An arginine projecting from a helix of the target, an antibiotic biosynthesis monooxygenase from Streptomyces, lay where both chains of a designed antibody Fv met its surface. All structures and changes in binding described here were predicted by calculation, and none was measured.

Target sequence: MAVFTTVRAQDQSGFSETNARMEDLVKDVPGYLGMEHAQTPGGLGITVSYFRDAEALTEWRTNTEHRAAQKRGRAEWYQSYTLHVAKVERSHGFTREPGPTAG

Starting design: VH: EVQLVESGGGLVQPGGSLRLSCAASGFTFSDRRMTWVRQAPGKGLEWVSVIDHRGDTNYADSVKGRFTISRHNSKNTLFLQMNSLRAEDTAVYYCARFDSNISNLVWGQGTTVTVSS VL: DIQMTQSPSSLSASVGDRVTITCRASQSISIFLNWYQQKPGKAPKLLIFAASILQTGAPSRFSGSGSGTDFTLTISSLQPEDFATYYCQQPGYGGRTTFGQGTKLEIK

This is the structural model for those sequences.
């Protein structure tokens, strides 16, 4: 998996379109398993993306459009970021069934 | 070398059916998004349908409900089942592979479908 | 879907002319736009990707520019082999790609 933590810069022009394109494009990488994203109003963002193996992650990392988006992000959208690459050794999940809703 | 060879085109009456095939080689077919694009005589390019490596599909509104894209990964073959054919479906049909690196299409040579009485 | 409007629909020009073809997207597509050349009886051939990057093997007289919604293909000095039909293409979301209607470039 890759954990990408960002602090947003002031100007986010063009980010939404480029991010939407990257999210669609990464689905075409063989071995892409999914991603999760959270952000705060203060501009902290965390994206966790999951890949079957290192080869799949390398295909995404070397994608020409993705690299162009990353270069633009360093220049325009991010004040700072960190990237961590880690192997998932164990996974577990829980899903609560929806309760009745009040009208 | 990437090769895409379409077949199954021909003459068919309105309301008829036809199945197009595309034989693929030179890449890992099961890993790649595949697309059908058509071109009516003297007209522009029109996207028809797409299927990704997971089997998820999308269709142009003009063909939705009448055409079905499918793939047989062990045979490296893409299909387009065309039902309820209309005169406006007359076109050259191209099989194309999506290249995710630069988001372009790599095209076959096309097969001709003519829908006429 | 994102609609692509290409202008002009046809153009007559002479060898040596400078030609400009435009493409407008119905919403912003950033730089994610390709240009294709198609000669009669042939499949389309990629010329330019990412709005402005020349495909390997394409002649340097072709150039592309633009971002957002407005894009331009320029041929700086037409050659006899450049008379063809040109299409812009955006790759789309979920594979829902769309093309401009094409520009037919004819000899004057």
């Amino acid at each position: 998996m890759a954990v990408f933590t960002t602090v947003r810069a002031q100007d986010q022009s063009g980010f939404s379109e480029t991010n939407a394109r990257m999210e669609d494009l990464v689905k075409d990488v063989p071995g892409y398993l999914g991603m999760e994203h959270a952000q705060t109003p203060g501009g902290l963002g965390i994206t966790v993306s999951y890949f079957r193996d290192a080869e799949a992650l390398t295909e995404w990392r070397t994608n020409t459009e993705h690299r162009a988006a990353q270069k633009r992000g360093r220049a325009e959208w991010y004040q700072s970021y960190t990237l961590h690459v880690a192997k998932v050794e164990r996974s577990h999940g829980f899903t609560r069934e929806p309760g009745p809703t009040a009208g | 070398e990437v090769q895409l060879v379409e077949s199954g085109g021909g003459l068919v009456q309105p309301g008829g059916s036809l199945r197009l095939s595309c034989a693929a080689s030179g890449f890992t077919f099961s890993d790649r998004r595949m697309t059908w694009v058509r071109q009516a005589p003297g007209k522009g390019l029109e996207w028809v349908s797409v299927i990704d490596h997971r089997g998820d599909t999308n269709y142009a509104d003009s063909v939705k409900g009448r055409f079905t894209i499918s793939r047989h990964n062990s045979k490296n073959t893409l299909f387009l089942q065309m039902n309820s054919l209309r005169a406006e479906d007359t076109a050259v049909y191209y099989c194309a592979r999506f290249d995710s690196n630069i988001s372009n299409l790599v095209w076959g040579q096309g097969t001709t479908v003519t829908v006429s009485s | 879907d994102i609609q692509m409007t290409q202008s002009p629909s046809s153009l007559s020009a002479s060898v040596g002319d400078r030609v400009t073809i435009t493409c407008r997207a119905s919403q912003s597509i950033s730089i994610f736009l390709n240009w294709y050349q198609q000669k009669p009886g042939k499949a389309p051939k990629l010329l330019i990707f990412a709005a402005s990057i020349l495909q390997t093997g394409a002649p340097s007289r072709f150039s592309g520019s633009g971002s957002g919604t407005d894009f331009t293909l320029t041929i700086s000095s037409l050659q006899p082999e450049d008379f063809a039909t040109y299409y812009c293409q955006q790759p789309g979301y979920g594979g829902r790609t769309t093309f401009g209607q094409g520009t037919k470039l004819e000899i004057k």

Residues were numbered sequentially along each chain. The arginine, target R21, touched light-chain F32, P91 and G92 and heavy-chain S103. The rest of the site was rich in acidic residues, including target E17, D24, D28 and E65. Each variant was built on and compared with the best design so far, termed the reference, which at first was the starting design.

## Variant 1: three swaps

Heavy-chain H53N with light-chain F32Y and G92N was strongly disfavored by the calculation. In the reference, the histidine lay against target D28, the phenylalanine covered target T18, R21, M22 and E65, and the glycine backbone hydrogen-bonded to target R21. The variant could not be placed reliably, and no single swap could be blamed.

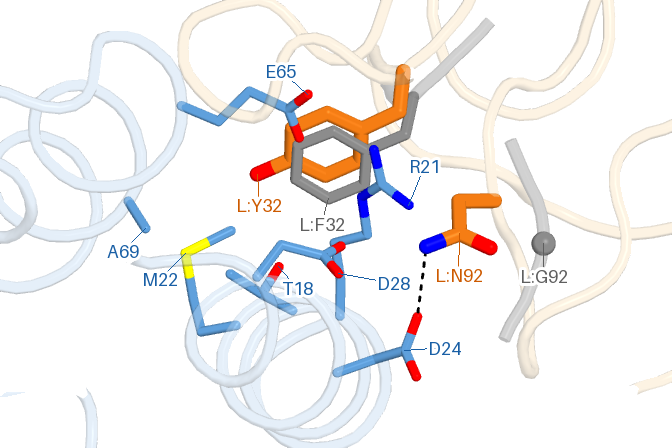
Light-chain F32Y and G92N, with old side chains in gray, new ones in orange, and target residues including R21, M22 and E65 in blue. Dashes in these pictures mark polar contacts in a single prediction; the text follows the consensus of the predictions, so the two can differ.

## Variant 2: heavy-chain H53D

With heavy-chain H53D alone, predicted affinity fell sharply. No dependable complex emerged, but the histidine had rested on target D28, so an aspartate there probably brought two negative charges together.

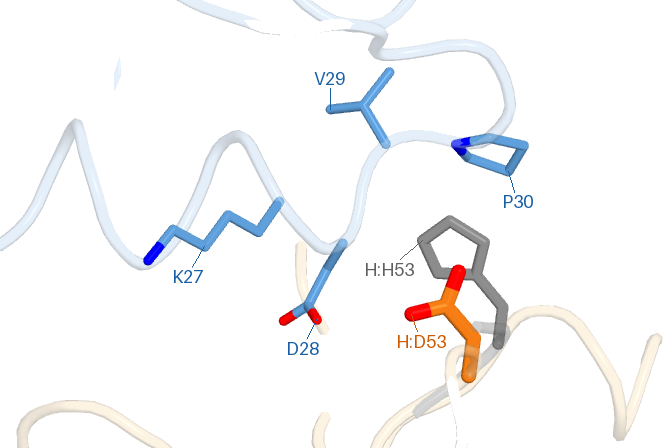
Heavy-chain H53D with target K27, D28, V29 and P30.

## Variant 3: light-chain F32Q

Light-chain F32Q weakened the modelled interaction. The glutamine in CDR-H1's light-chain counterpart, CDR-L1, still met target R21 but lost T18, M22 and E65. A narrow polar side chain apparently could not cover this patch as a flat ring had.

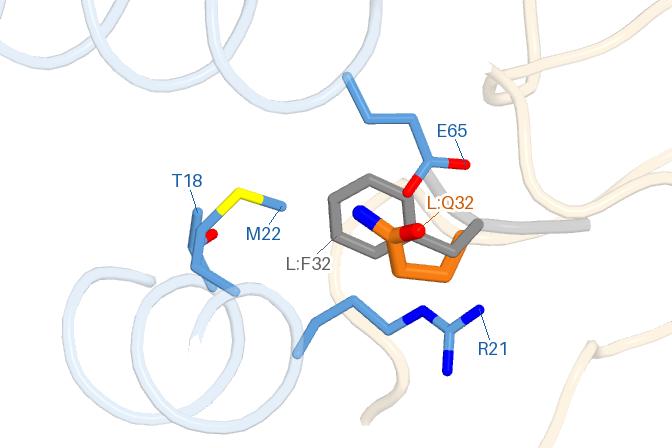
Light-chain F32Q with target T18, R21, M22 and E65.

## Variant 4: light-chain F32R

The light-chain F32R variant was expected to be a much weaker binder. Its position on the target was uncertain. Although arginine could in principle pair with target E65, the swap removed the ring and may have put positive charge against target R21.

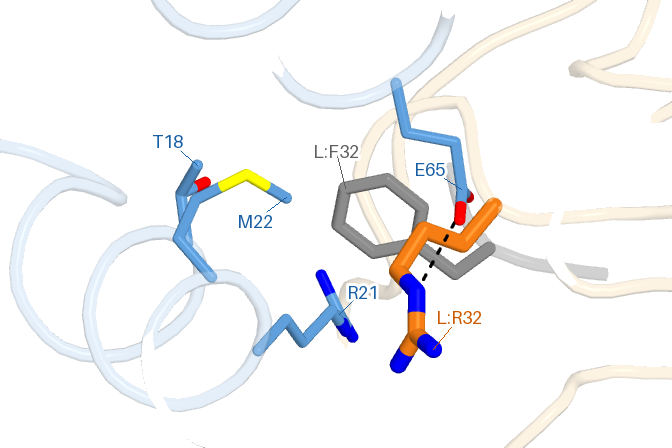
Light-chain F32R beside target T18, R21, M22 and E65.

## Variant 5: three swaps

Combining heavy-chain S103D with light-chain F32T and G94Y greatly lowered predicted affinity. The serine had hydrogen-bonded to target R21 and E65, both also touched by the ring, and the glycine backbone had bonded to target D24. Without a trustworthy structure, the effects could not be separated.

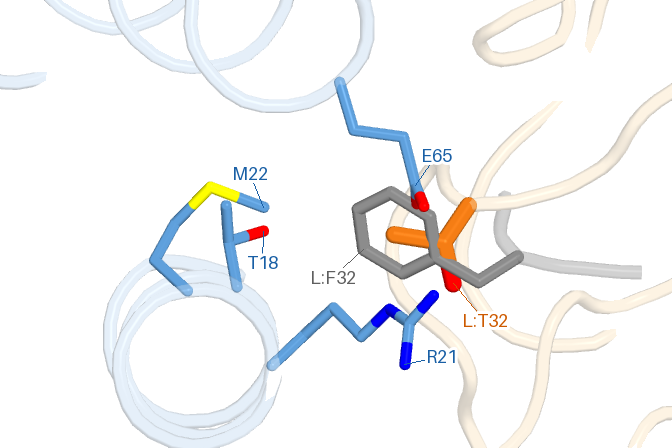
Light-chain F32T with target T18, R21, M22 and E65.

## Variant 6: heavy-chain F98L

Heavy-chain F98L was favored by the calculation and became the reference. The CDR-H3 phenylalanine had leaned on target L25 and D28, whereas leucine made no consistent contact. Elsewhere, light-chain S30 gained packing against target E17 and T18, and light-chain F49 against target T64, while heavy-chain N101 and S103 lost hydrogen bonds. The smaller side chain may have let the Fv settle differently.

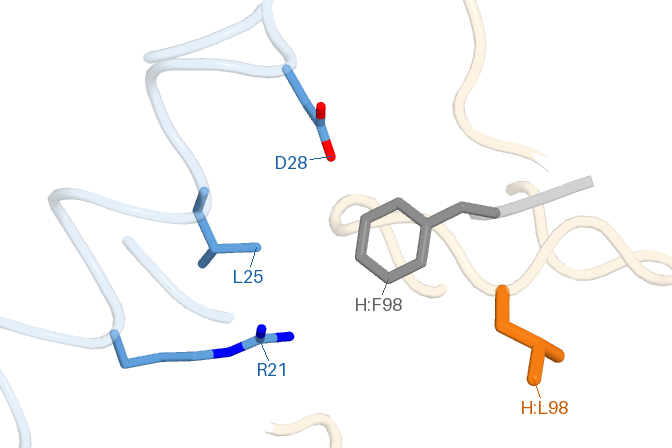
Heavy-chain F98L with target R21, L25 and D28.

## Variant 7: three swaps

Heavy-chain R33Y with light-chain S30R and G92E made the modelled interaction far weaker. Heavy-chain R33 had formed salt bridges with target D24 and D28, the serine had hydrogen-bonded to target T18 and R72, and the glycine had grazed target R21 and D24. No reliable complex was obtained. Lost salt bridges and new like charges near target R72 and D24 were all plausible causes.

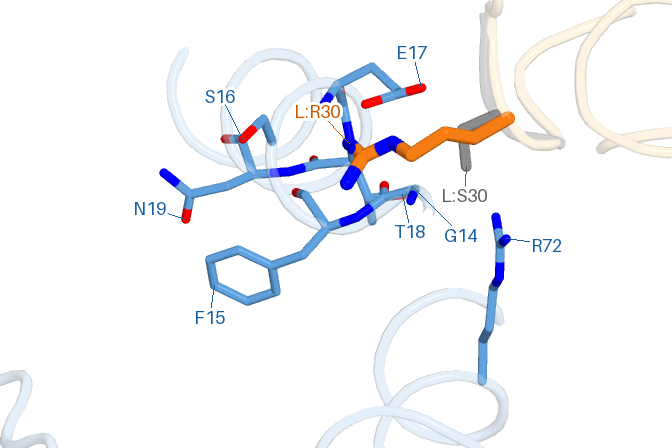
Light-chain S30R, laid onto the earlier design's pose, with target E17, T18 and R72.

## Variant 8: light-chain Y93W

Predicted affinity dropped steeply with light-chain Y93W. The CDR-L3 tyrosine had lain against target D24 and hydrogen-bonded to K27. Tryptophan is bulkier and lacks the hydroxyl, and its size may explain why the variant found no convincing fit.

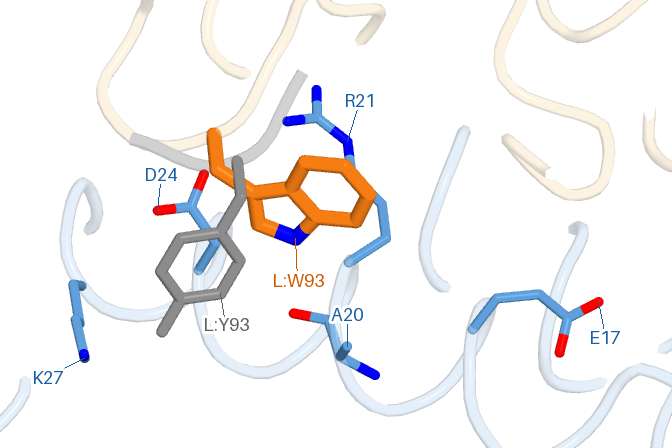
Light-chain Y93W with target A20, R21, D24 and K27.

## Variant 9: heavy-chain D52Y

The calculation disfavored heavy-chain D52Y. The swap removed a like charge near target D28 and added a hydrogen bond to target D24. However, the bond to the target K27 backbone passed from heavy-chain R54 to H53, and light-chain S30 and Y93 lost packing against target E17 and D24, respectively. Accommodating the ring seemed to cost more than it gained.

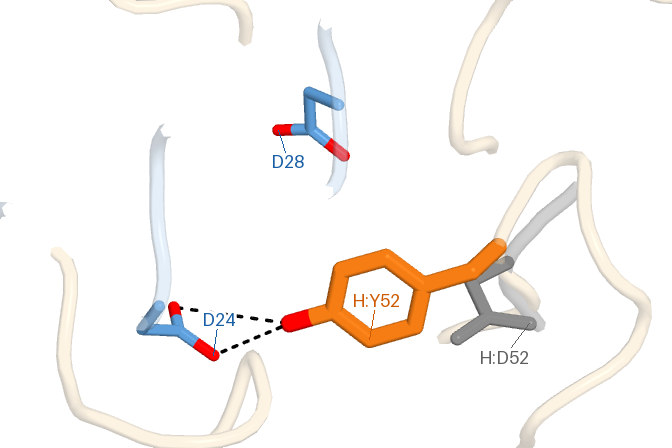
Heavy-chain D52Y with target D24 and D28.

## Variant 10: light-chain G92D

Light-chain G92D was expected to give a far weaker binder. The glycine had only brushed target R21 and D24, and the variant had no well-defined placement. The loop may have lacked room for a side chain, or the carboxylate may have been repelled by target D24.

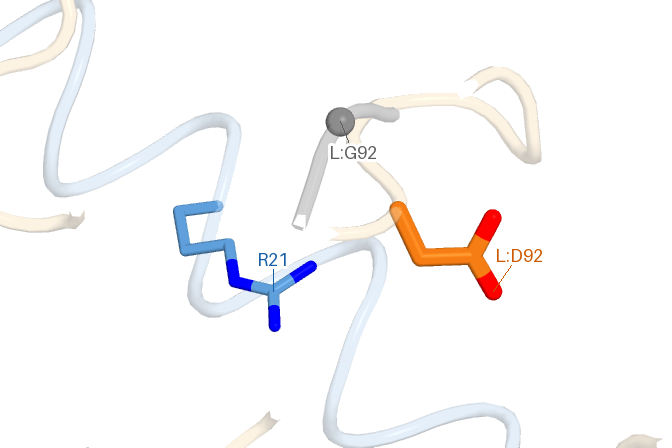
Light-chain G92D with target R21.

## Variant 11: heavy-chain I102M

Heavy-chain I102M weakened the modelled interaction greatly. Isoleucine had sat against target T64, whereas methionine only skimmed target R21 and E65, and light-chain S30 lost its packing with target E17. These modest changes did not fully explain so large an effect, although a longer, more flexible side chain may have suited CDR-H3 poorly.

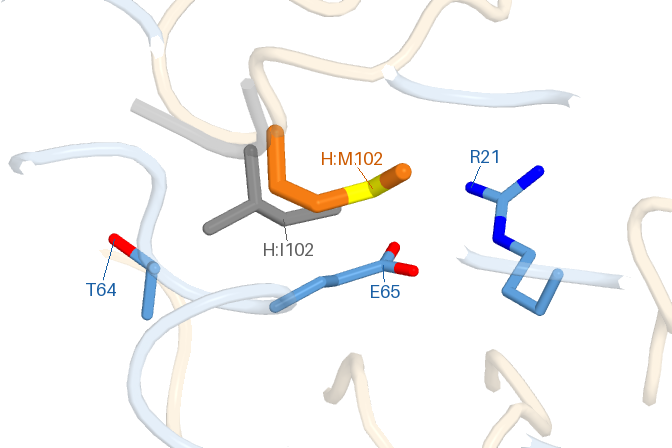
Heavy-chain I102M with target R21, T64 and E65.

## Variant 12: light-chain S30T

Light-chain S30T was heavily disfavored in the calculation. Serine had fitted against target E17 and T18 while hydrogen-bonding to T18 and R72. Threonine keeps the hydroxyl, so its extra methyl group was the likely obstacle, though no dependable structure confirmed this.

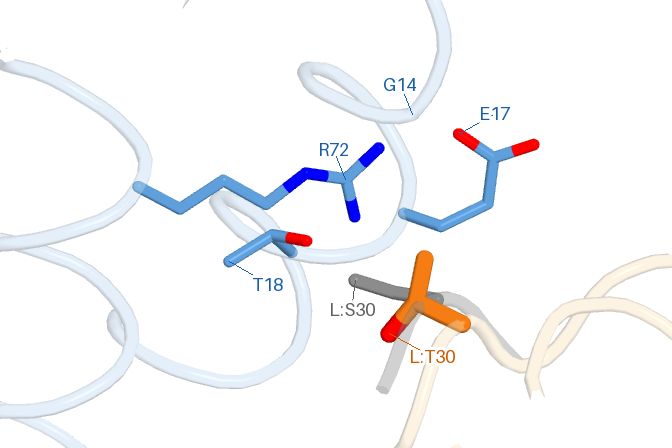
Light-chain S30T with target G14, E17, T18 and R72.

## Variant 13: heavy-chain I102P

Predicted affinity rose with heavy-chain I102P, which joined F98L in the reference. Proline gave up the contact with target T64 and made no stable one of its own. Instead, heavy-chain D31 gained a salt bridge to target R52, heavy-chain R33 bonded to the target D24 backbone, and heavy-chain L98 reached target D28. Heavy-chain R32, H53 and R54 lost their respective contacts with target E59, D28 and K27. Proline restricts the backbone, so the benefit plausibly came from loop shape.

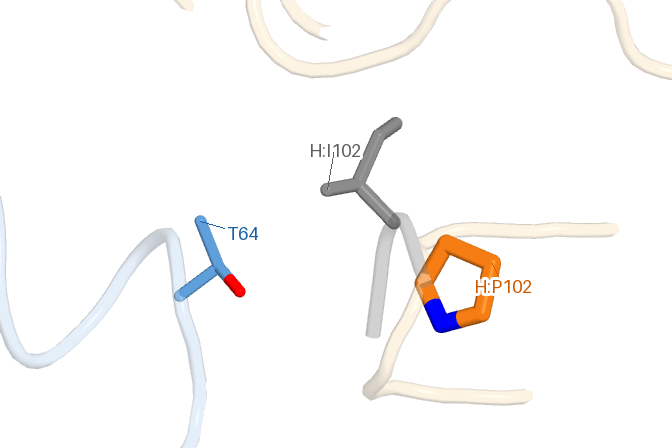
Heavy-chain I102P with target T64.

## Variant 14: heavy-chain N101I

Heavy-chain N101I caused a large fall in predicted affinity. Asparagine had touched target N63 and hydrogen-bonded to both the backbone and side chain of target T64. An isoleucine side chain can make neither bond, which probably explained the lack of a credible complex.

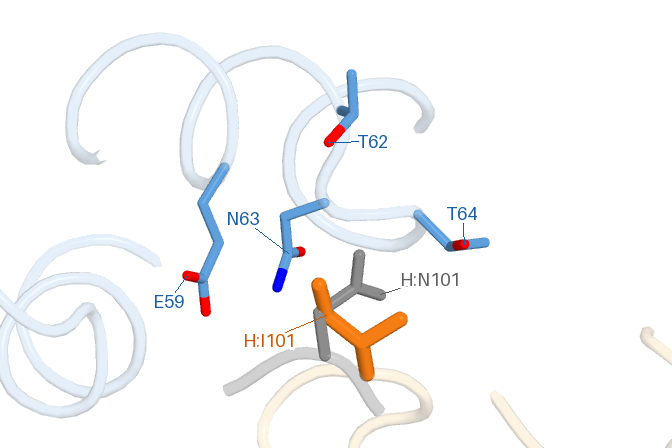
Heavy-chain N101I with target E59, T62, N63 and T64.

## Variant 15: light-chain G95K

With light-chain G95K, the modelled interaction became much weaker. Glycine had just reached target D24, and lysine found no lasting partner. Light-chain Y93 shifted from target A20 toward R21 and L25, and heavy-chain S103 bonded to target E65. Meanwhile, heavy-chain S100 lost its bond to the target D28 backbone, and light-chain A50 left target E65. The pattern suggested a distorted CDR-L3.

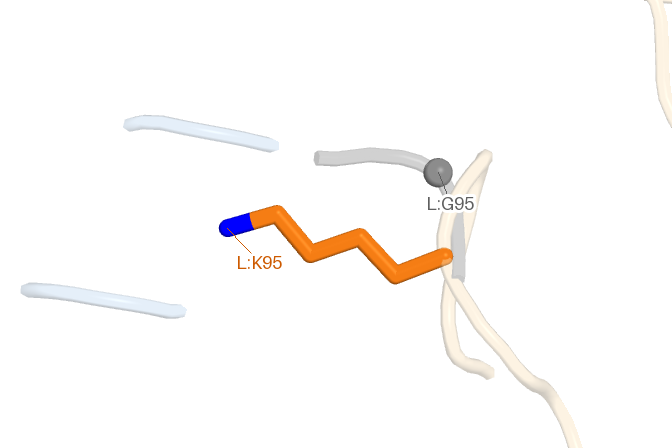
Light-chain G95K, with no target residue close enough to be drawn.

## Variant 16: three swaps

Heavy-chain R54T with light-chain F32Y and Y93Q was expected to be a stronger binder, and all three swaps entered the reference. Heavy-chain position 54 had no persistent contact before or after. The new tyrosine retained target R21, M22 and E65 but not T18. The glutamine stayed against target A20 and added a hydrogen bond to its backbone, while leaving D24. Heavy-chain S100 and light-chain S30 lost bonds to target D28 and R72, respectively. No swap could be credited alone, but light-chain F32Y, also present in variant 1, was evidently tolerated here.

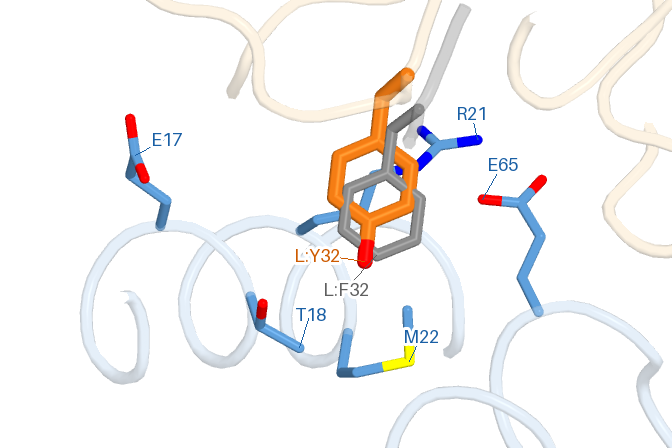
Light-chain F32Y with target E17, T18, R21, M22 and E65.

## Variant 17: heavy-chain L98F

The reversion heavy-chain L98F lowered predicted affinity, so leucine was retained. Both side chains touched target D28, but with phenylalanine, heavy-chain R33 lost its bond to the target D24 backbone and its packing against K27. As in variant 6, the smaller residue appeared to help other contacts form.

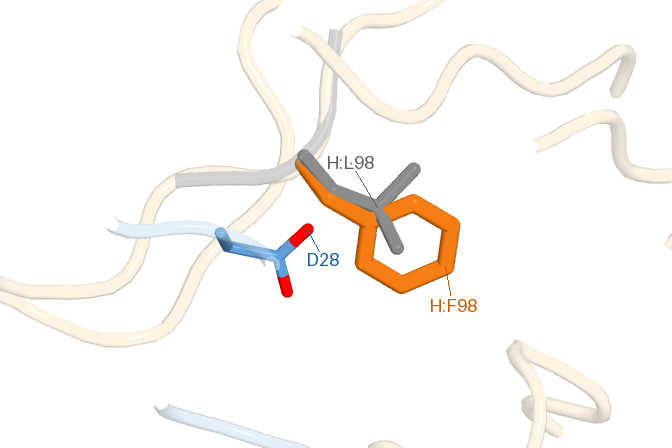
Heavy-chain L98F with target D28.

## The resulting design

The best design was variant 16, carrying heavy-chain R54T, F98L and I102P and light-chain F32Y and Y93Q. Its predicted affinity was far above that of the start, and its interface was modelled with confidence.

Final design: VH: EVQLVESGGGLVQPGGSLRLSCAASGFTFSDRRMTWVRQAPGKGLEWVSVIDHTGDTNYADSVKGRFTISRHNSKNTLFLQMNSLRAEDTAVYYCARLDSNPSNLVWGQGTTVTVSS VL: DIQMTQSPSSLSASVGDRVTITCRASQSISIYLNWYQQKPGKAPKLLIFAASILQTGAPSRFSGSGSGTDFTLTISSLQPEDFATYYCQQPGQGGRTTFGQGTKLEIK

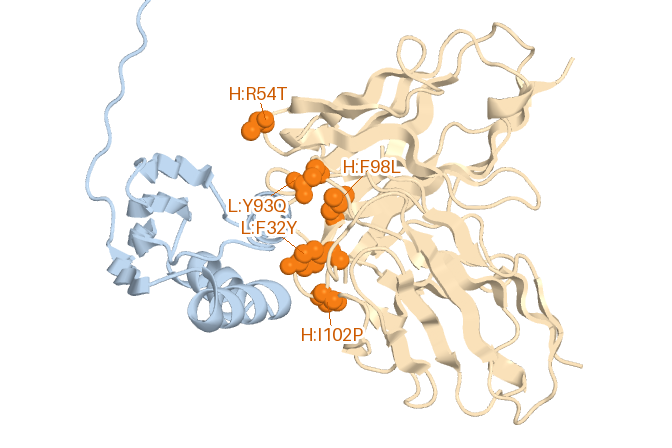
The final complex, with the target in pale blue, the binder in pale orange, and side chains that differ from the start as orange spheres.

The predictions favored an aromatic ring at light-chain 32 over target R21, M22 and E65, and a hydrogen-bonding asparagine at heavy-chain 101 against target T64. The preferred interface also paired heavy-chain R33 with target D24 and D28, heavy-chain D31 with target R52, and light-chain Q93 with the target A20 backbone, although none of these was tested in isolation. In CDR-H3, leucine at 98 and proline at 102 were preferred, apparently for how they positioned their neighbours.

The calculations also favored keeping serine at light-chain 30 and glycine at light-chain 92 and 95. They argued against acidic side chains at heavy-chain 53 or light-chain 92, near the target's own carboxylates, and against bulky rings at heavy-chain 52 and 98 or tryptophan at light-chain 93.